# Reshaping a minibinder for an actinomycete ester cyclase

The target is an ester cyclase from Actinomycetes: MDTEANKRTVRRVFEEAFTQGDLDVVDACLAPEAVDRHPFADDEPDFRAHLKGNIRMLRAALPDLAASVEDLVAEGDRVAARVHLTGTHTGAPLFGIAPTGSRVAVEQFHIVQCDEGARGVRHWAYVGVDQLAAQVAVTAAI

The starting binder is: MTEEEKKKLSEIMLIAMFMFYYFKNNDDDDDDDDDKKILRLFIKLLSRIVKSPKQAEYADKVVEFIKLRYF

Modelled complex:
Amino acid sequence: MDTEANKRTVRRVFEEAFTQGDLDVVDACLAPEAVDRHPFADDEPDFRAHLKGNIRMLRAALPDLAASVEDLVAEGDRVAARVHLTGTHTGAPLFGIAPTGSRVAVEQFHIVQCDEGARGVRHWAYVGVDQLAAQVAVTAAI
Amino acid sequence: MTEEEKKKLSEIMLIAMFMFYYFKNNDDDDDDDDDKKILRLFIKLLSRIVKSPKQAEYADKVVEFIKLRYF
């Protein structure tokens, strides 16, 4: 178990896949059996496909999407990240709302469990969907 | 309260909400060992955000509440 390798895996997903759009990083950093654990919904059994879909959707709406890793800590096979996600809504509709140039900025918290190859196998998060939706909606109501 | 103080309070409260969501809804079969790792992980994350003794006291109260409620 290599906690620095586990941290690097998590950082790559945010900095390379989210920020730069390199979706091959998702397949490099997550195991094929990776699942997304949800507090209020069914687990997502194909996390690699689900995450790539979410990144595509976010980048289509927010062409300047950036995910900045602000804190990154590890304990055993677990990594926790605080991520500052930003963008400007100038692209595709998001949450059914047409782009108005709204700036979005949300804090997200993630936990990833990694395997012995430093690939993510389980994920939990608080991603601030309500905050993001509100920020997109506020200028649309004018 | 200053904008910086509001931001720090908000960050600590968001971590607290994530801690509550995690521990309330975690139903893994071997939860005790995982729960202890996750609690240590949250404490590490809080220690990186906390900048003052007052903020540290607040974060300690959140951790103690989680311990009492879920452990």
């Amino acid at each position: 178990m290599d906690t620095e390798a586990n941290k690097r895996t998590v950082r790559r997903v945010f900095e390379e896949a989210f920020t730069q759009g390199d979706l091959d990083v998702v397949d490099a950093c997550l195991a094929p059996e990776a699942v997304d654990r949800h507090p209020f919904a069914d687990d997502e059994p194909d996390f690699r496909a689900h995450l790539k879909g979410n990144i595509r959707m976010l980048r289509a709406a927010l062409p300047d999407l950036a995910a900045s890793v602000e804190d990154l800590v590890a304990e055993g096979d677990r990594v926790a990240a605080r991520v500052h996600l930003t963008g400007t809504h100038t692209g595709a509709p998001l949450f059914g709302i047409a782009p108005t140039g709204s700036r979005v900025a949300v804090e997200q918290f993630h936990i990833v469990q990694c395997d012995e190859g430093a690939r993510g196998v389980r994920h939990w998060a608080y991603v601030g969907v309500d905050q993001l939706a509100a920020q997109v909606a506020v200028t649309a109501a004018i | 309260m200053t904008e910086e103080e509001k931001k720090k309070l908000s960050e600590i409260m968001l971590i607290a909400m994530f801690m509550f969501y995690y521990f309330k809804n975690n139903d893994d079969d071997d939860d005790d060992d995982d729960d202890k790792k996750i609690l240590r992980l949250f404490i590490k994350l809080l220690s990186r955000i906390v900048k003052s003794p007052k903020q540290a006291e607040y974060a300690d109260k959140v951790v103690e509440f989680i311990k009492l409620r879920y452990f």

All structures and binding outcomes here come from computer prediction, not from measurement.

## 1. Lys7Met and Asn25His

In the binder's first helix, Lys7 grazes target Glu107 and Asn25 rests on target Pro39. Should Lys7Met with Asn25His be avoided?

Not necessarily; predicted binding is about the same. Met7 finds no steady partner, while His25 keeps Pro39 and hydrogen-bonds to target Arg37 and the His38 backbone. Extra contacts need not bring a gain. The starting design remains the parent, the best design so far.

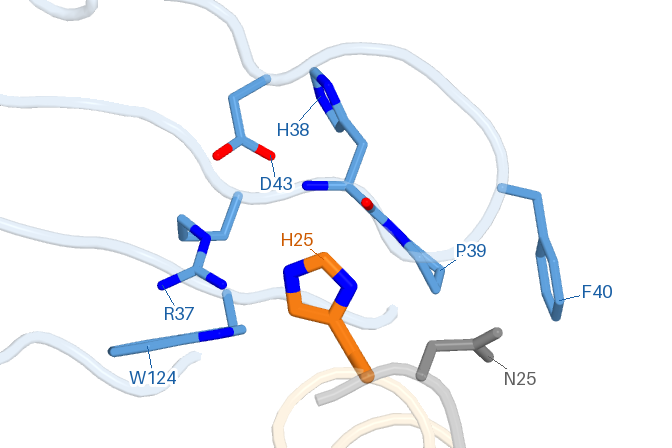
Asn25His beside target Arg37, His38 and Pro39, with the old side chain gray, the new one orange and target residues blue. Each close-up shows one of several predicted models, with close polar atoms joined by dashes; some don't hold up in repeat predictions, and the text doesn't count them.

## 2. Asp28Tyr and Leu45Asn

Binder Asp28 has no steady partner; Leu45, in the second helix, lies against target Phe109. Say we engineer in Asp28Tyr and Leu45Asn. Gain, loss, or no real change?

A large predicted loss, with no reliable placement on the target. Putting a polar amide against an aromatic ring is the likelier cause, though Tyr28 may contribute.

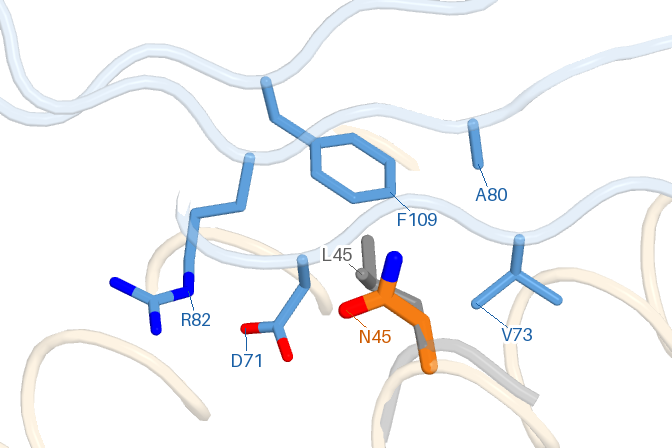
Leu45Asn with target Val73, Ala80 and Phe109.

## 3. Lys37Gly and Ile38Met

In the second helix, binder Lys37 leans on target Glu75, and Ile38 on target Arg78. Suppose Lys37Gly and Ile38Met are introduced. What happens to binding?

Little change is predicted, and the parent stays. Gly37 only brushes Glu75, while Met38 keeps Arg78 and reaches target Ile111. Either the lysine matters little, or methionine makes up for it.

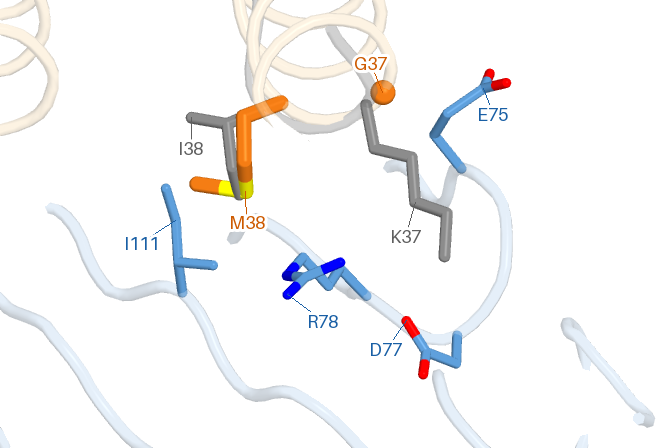
Lys37Gly and Ile38Met near target Glu75, Arg78 and Ile111.

## 4. Tyr22Asn and Arg48Ile

Binder Tyr22 sits against target Trp124; Arg48 lies over target Val73 and forms a salt bridge with Asp71. Does Tyr22Asn with Arg48Ile disrupt association?

Yes, predicted binding weakens, and the mutant's position becomes uncertain. Asparagine lacks tyrosine's broad ring and isoleucine cannot pair with an acid, so either could be responsible.

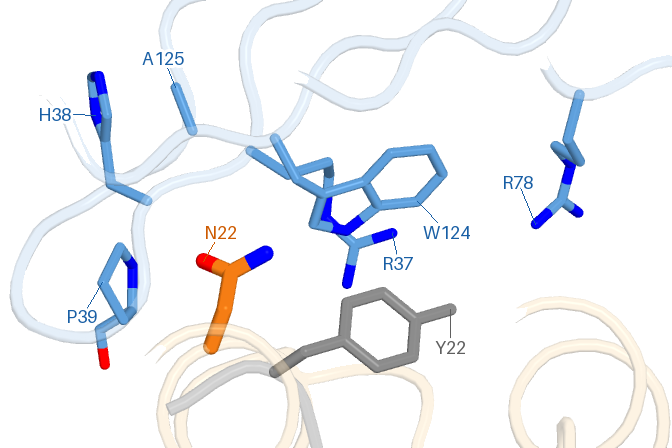
Tyr22Asn, laid onto the parent's pose, near target Pro39, Arg78 and Trp124.

## 5. Leu14Gln and Asp29Glu

Binder Leu14 touches target Phe109 and Tyr126, whereas Asp29 makes no lasting contact. Is the mutant with Leu14Gln and Asp29Glu a downgrade?

No, it is a predicted upgrade and becomes the parent. Gln14 lies against the same rings, Glu29 has no steady partner, and binder Leu45 loosens from Phe109. These contacts do not explain the gain.

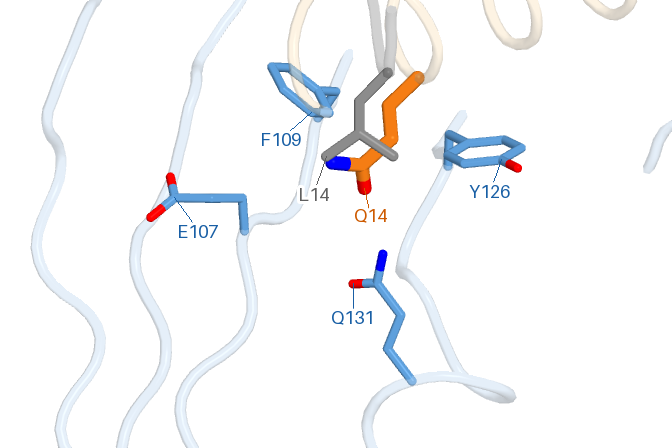
Leu14Gln among target Phe109, Tyr126 and Gln131.

## 6. Leu41Glu and Lys44Arg

Binder Leu41 nestles among target Val73, Ala74, Glu75, Arg78, Ala80 and Ile111. Lys44 touches target Val73, hydrogen-bonds to the Ala74 backbone and pairs with Glu75. Should Leu41Glu with Lys44Arg be avoided?

Yes, predicted binding drops sharply, and no convincing complex emerges. Arginine preserves lysine's charge, so suspicion falls on Glu41, which would bury an acid in a largely nonpolar site beside Glu75.

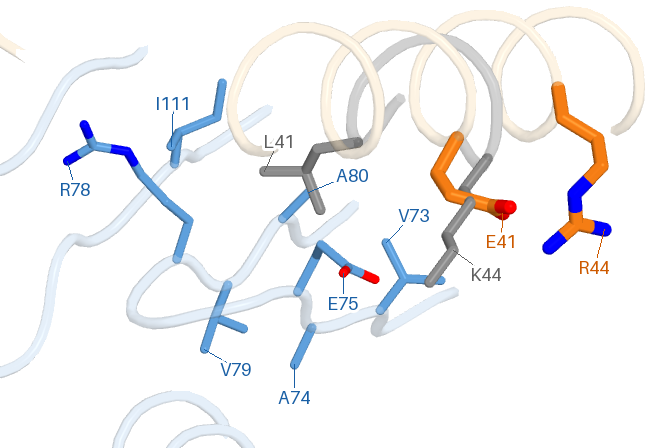
Leu41Glu and Lys44Arg with target Val73, Glu75, Ala80 and Ile111.

## 7. Leu41Tyr and Leu45Phe

Binder Leu41 fills that same site, while Leu45 now only skims target residues including Val73, Ala80 and Phe109. Say we build in Leu41Tyr and Leu45Phe. Gain, loss, or neither?

A large predicted loss, again without a trustworthy pose. The rings may be too bulky for the helix to lie close against the target's strands, although we cannot tell which matters more.

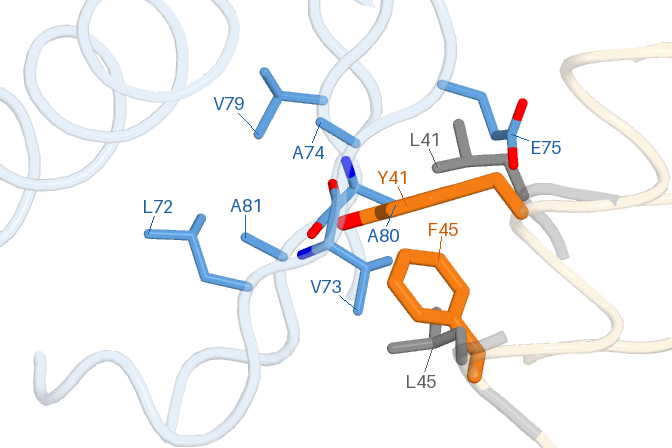
Leu41Tyr and Leu45Phe, laid onto the parent's pose, over target Val73, Glu75 and Ala80.

## 8. Ile15Leu and Lys44Arg

Binder Ile15 contacts target Phe109, and Lys44 still engages target Val73, Ala74 and Glu75. Suppose we introduce Ile15Leu and Lys44Arg. How does binding respond?

It is predicted to improve, and both replacements carry forward. Leu15 keeps Phe109; Arg44 keeps Val73 and the backbone hydrogen bond but loses the salt bridge. Elsewhere, binder Gln14 gains a hydrogen bond to target Gln131 and Leu45 settles on target Val73, suggesting a subtle reseating. Neither replacement earns sole credit, but arginine's acceptance here further implicates Glu41 in mutant 6.

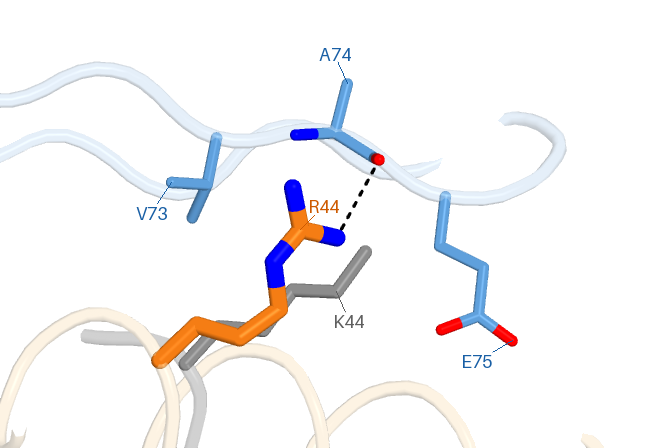
Lys44Arg beside target Val73, Ala74 and Glu75.

## 9. Gln14Leu and Arg48Phe

Binder Gln14 touches target Phe109 and Tyr126 and bonds to Gln131; Arg48 covers target Val73 and pairs with Asp71. Does Gln14Leu with Arg48Phe disrupt association?

Yes, severely in the prediction. Leu14 keeps both rings and adds target Glu107, and Phe48 still touches Asp71 and Val73, but the hydrogen bond and salt bridge are gone. Packing probably cannot substitute for these polar links.

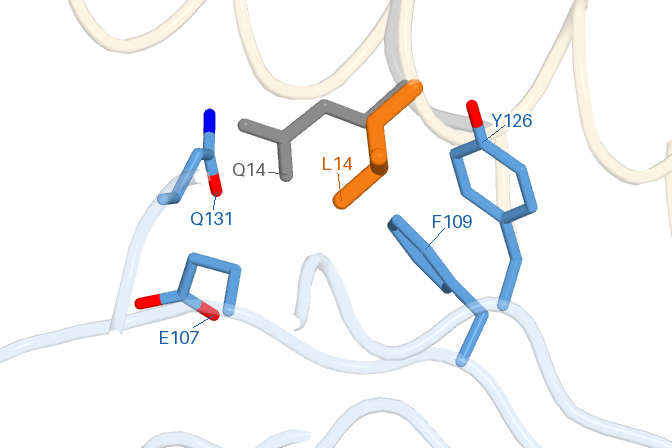
Gln14Leu with target Glu107, Phe109, Tyr126 and Gln131.

## 10. Phe18Ser and Tyr22His

Binder Phe18 spans target Phe109, His110, Ile111, Trp124, Ala125 and Tyr126, with Tyr22 alongside on Trp124. Is the mutant with Phe18Ser and Tyr22His a downgrade?

Yes, a steep predicted one, and the binder shifts. Ser18 holds nothing steadily, while His22 moves to target Pro39, hydrogen-bonding to its backbone. Most likely the first helix has lost its aromatic anchor, which serine is too small to replace.

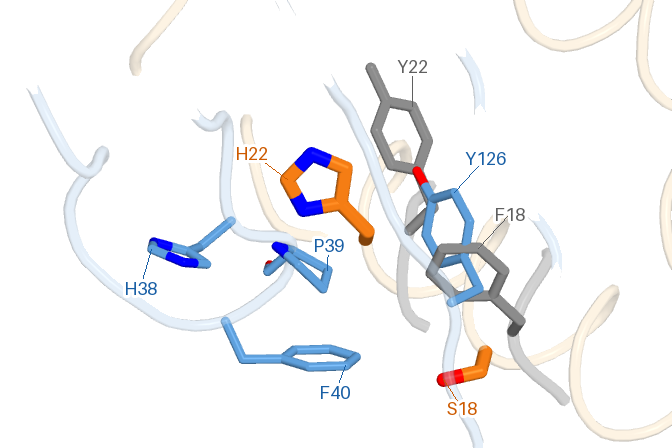
Phe18Ser and Tyr22His, with the old binder laid onto the new pose, near target Pro39, Phe40 and Tyr126.

## 11. Arg40Asp and Phe42Met

Binder Arg40 forms a salt bridge with target Glu75, and Phe42 rests on target Ile111. Should Arg40Asp with Phe42Met be avoided?

Yes, predicted binding falls a long way. Met42 retains Ile111, but Asp40 sets a negative charge near Glu75, and binder Lys37 loses its hold on target Glu75, Asp77 and Arg78. Repulsion is a plausible cause, though losing the ring may also count.

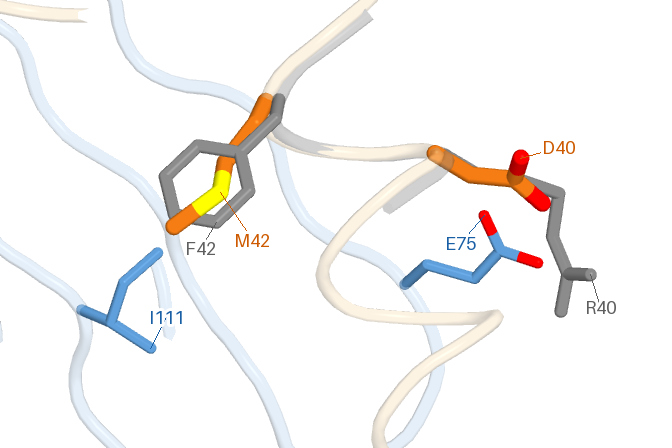
Arg40Asp and Phe42Met with target Glu75 and Ile111.

## 12. Gln14Tyr and Ile38Met

Binder Gln14 still meets target Phe109, Tyr126 and Gln131, while Ile38 touches target Arg78 and Ile111. Say we make Gln14Tyr and Ile38Met. Gain, loss, or no real change?

A predicted loss. Tyr14 lies against Tyr126 and Gln131 but gives up Phe109 and the hydrogen bond. Met38 keeps isoleucine's partners and was tolerated in mutant 3, so the bulky tyrosine is the stronger suspect.

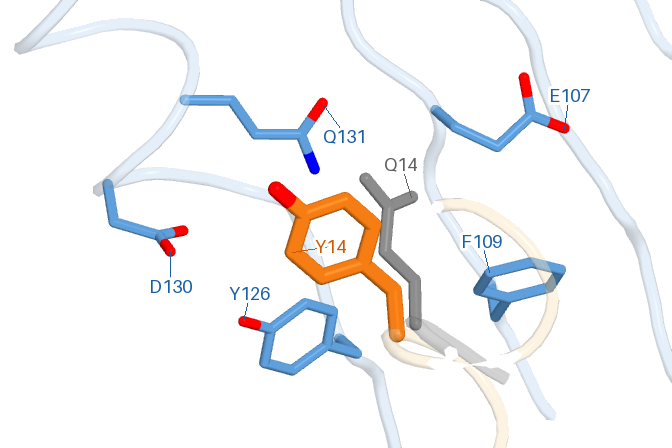
Gln14Tyr among target Phe109, Tyr126 and Gln131.

## 13. Asp30Glu and Lys37Ile

Binder Asp30, in the loop between the helices, has no steady partner. Lys37 lies along target Glu75 and Arg78 and pairs with Asp77. Suppose Asp30Glu and Lys37Ile go in. What becomes of binding?

It is expected to improve, making this the new parent. Glu30 forms salt bridges with target Arg78 and Arg122, while Ile37 keeps the packing without the charge. Binder Glu29 also pairs with target Arg37, and Asn26 meets target Trp124. Glutamate's longer reach toward the arginines could explain the gain, but it is not tested alone.

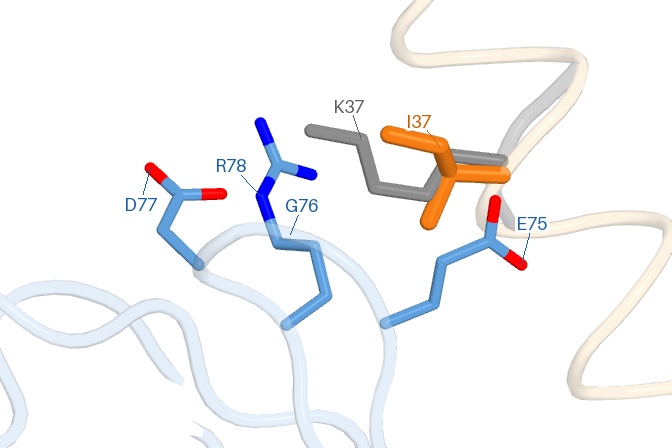
Lys37Ile beside target Glu75, Asp77 and Arg78.

## 14. Glu11Pro and Asn25Gln

Binder Glu11 sits against the like-charged target Glu107, and Asn25 against target Pro39. Does Glu11Pro with Asn25Gln disrupt association?

No, predicted association is essentially unaffected, so the parent stands. Pro11 still touches Glu107; Gln25 trades Pro39 for target Arg37 and a hydrogen bond to the His38 backbone. Relief from repulsion may offset proline's cost to the helix.

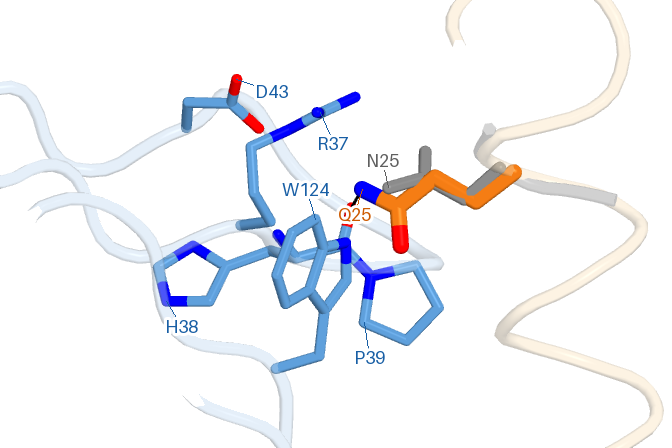
Asn25Gln near target Arg37, His38 and Pro39.

## 15. Gln14Glu and Asn25Gln

Binder Gln14 lies on target Phe109 and Tyr126 and bonds to Gln131, while Asn25 touches target Pro39. Is the mutant with Gln14Glu and Asn25Gln a downgrade?

No, it is predicted to be a lateral move, and is not kept. Glu14 loses Phe109 but retains Tyr126 and the hydrogen bond; Gln25 keeps Pro39 and bonds to the target's His38 backbone. Glutamate's similar shape probably lets it stand in for glutamine.

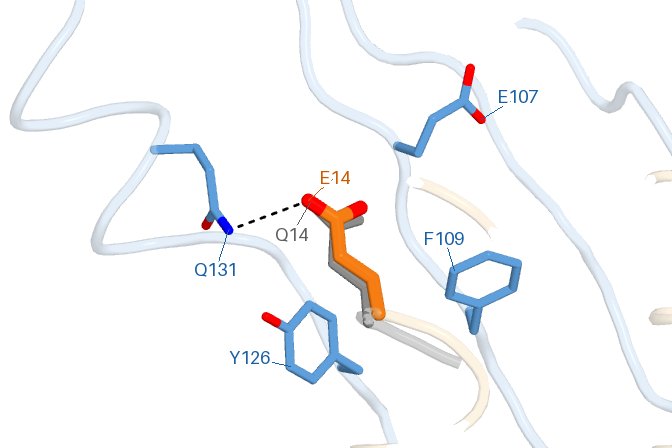
Gln14Glu with target Phe109, Tyr126 and Gln131.

## 16. Lys7Phe and Leu45Pro

Binder Lys7 just brushes target His84 and Glu107, while Leu45 sits on target Val73 and Ala80. Should Lys7Phe with Leu45Pro be avoided?

Yes, predicted binding suffers badly, and the complex cannot be modelled reliably. Position 7 accepted methionine earlier, so proline is the likelier cause: it removes leucine's packing and can kink the second helix.

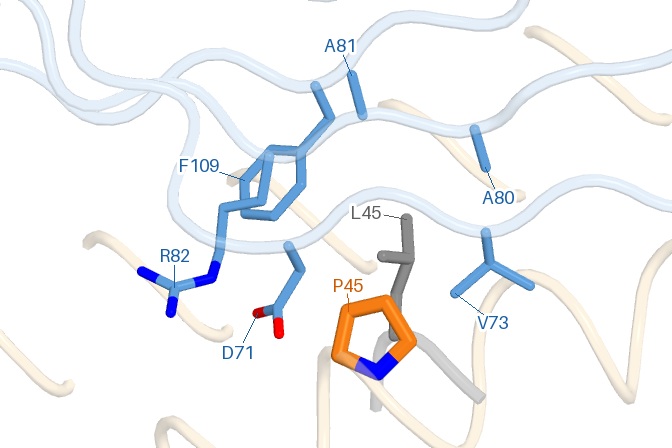
Leu45Pro with target Val73, Ala80 and Phe109.

## What does this target want?

The best design is mutant 13, carrying Leu14Gln, Ile15Leu, Asp29Glu, Asp30Glu, Lys37Ile and Lys44Arg. It is predicted to bind far better than the start, with a confidently modelled interface.

Its sequence is: MTEEEKKKLSEIMQLAMFMFYYFKNNDDEEDDDDDKIILRLFIRLLSRIVKSPKQAEYADKVVEFIKLRYF

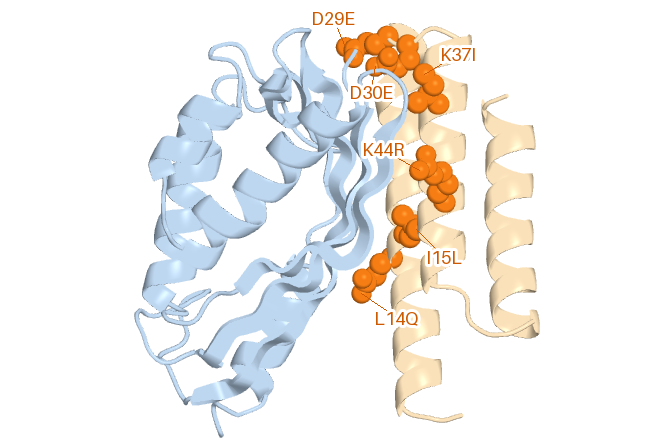
The final complex, with the target pale blue, the binder pale orange and side chains that differ from the start as orange spheres.

Because replacements came in pairs, individual preferences are inferences. The predictions favor two helices laid across the target's strands. The first offers aromatic Phe18 and Tyr22 to the patch around target Phe109, Ile111 and Trp124, supported by nonpolar Leu15. The second offers leucines at 41 and 45 to target Val73 and Ala80, with Phe42 on Ile111.

Around this core, they favor matched polar partners: binder Arg40 and Arg48 for target Glu75 and Asp71, Arg44 for the target's Ala74 backbone, and glutamates at 29 and 30 for target Arg37, Arg78 and Arg122. Binder position 14 suits glutamine or glutamate reaching target Gln131, while 7, 11, 25, 37 and 38 appear more forgiving.

The predictions argue against shrinking the binder's aromatic anchors, swapping its Leu41 or Leu45 for polar or bulky residues, and putting proline at 45, tyrosine at 14, an acid at 40 or a nonpolar side chain at 48.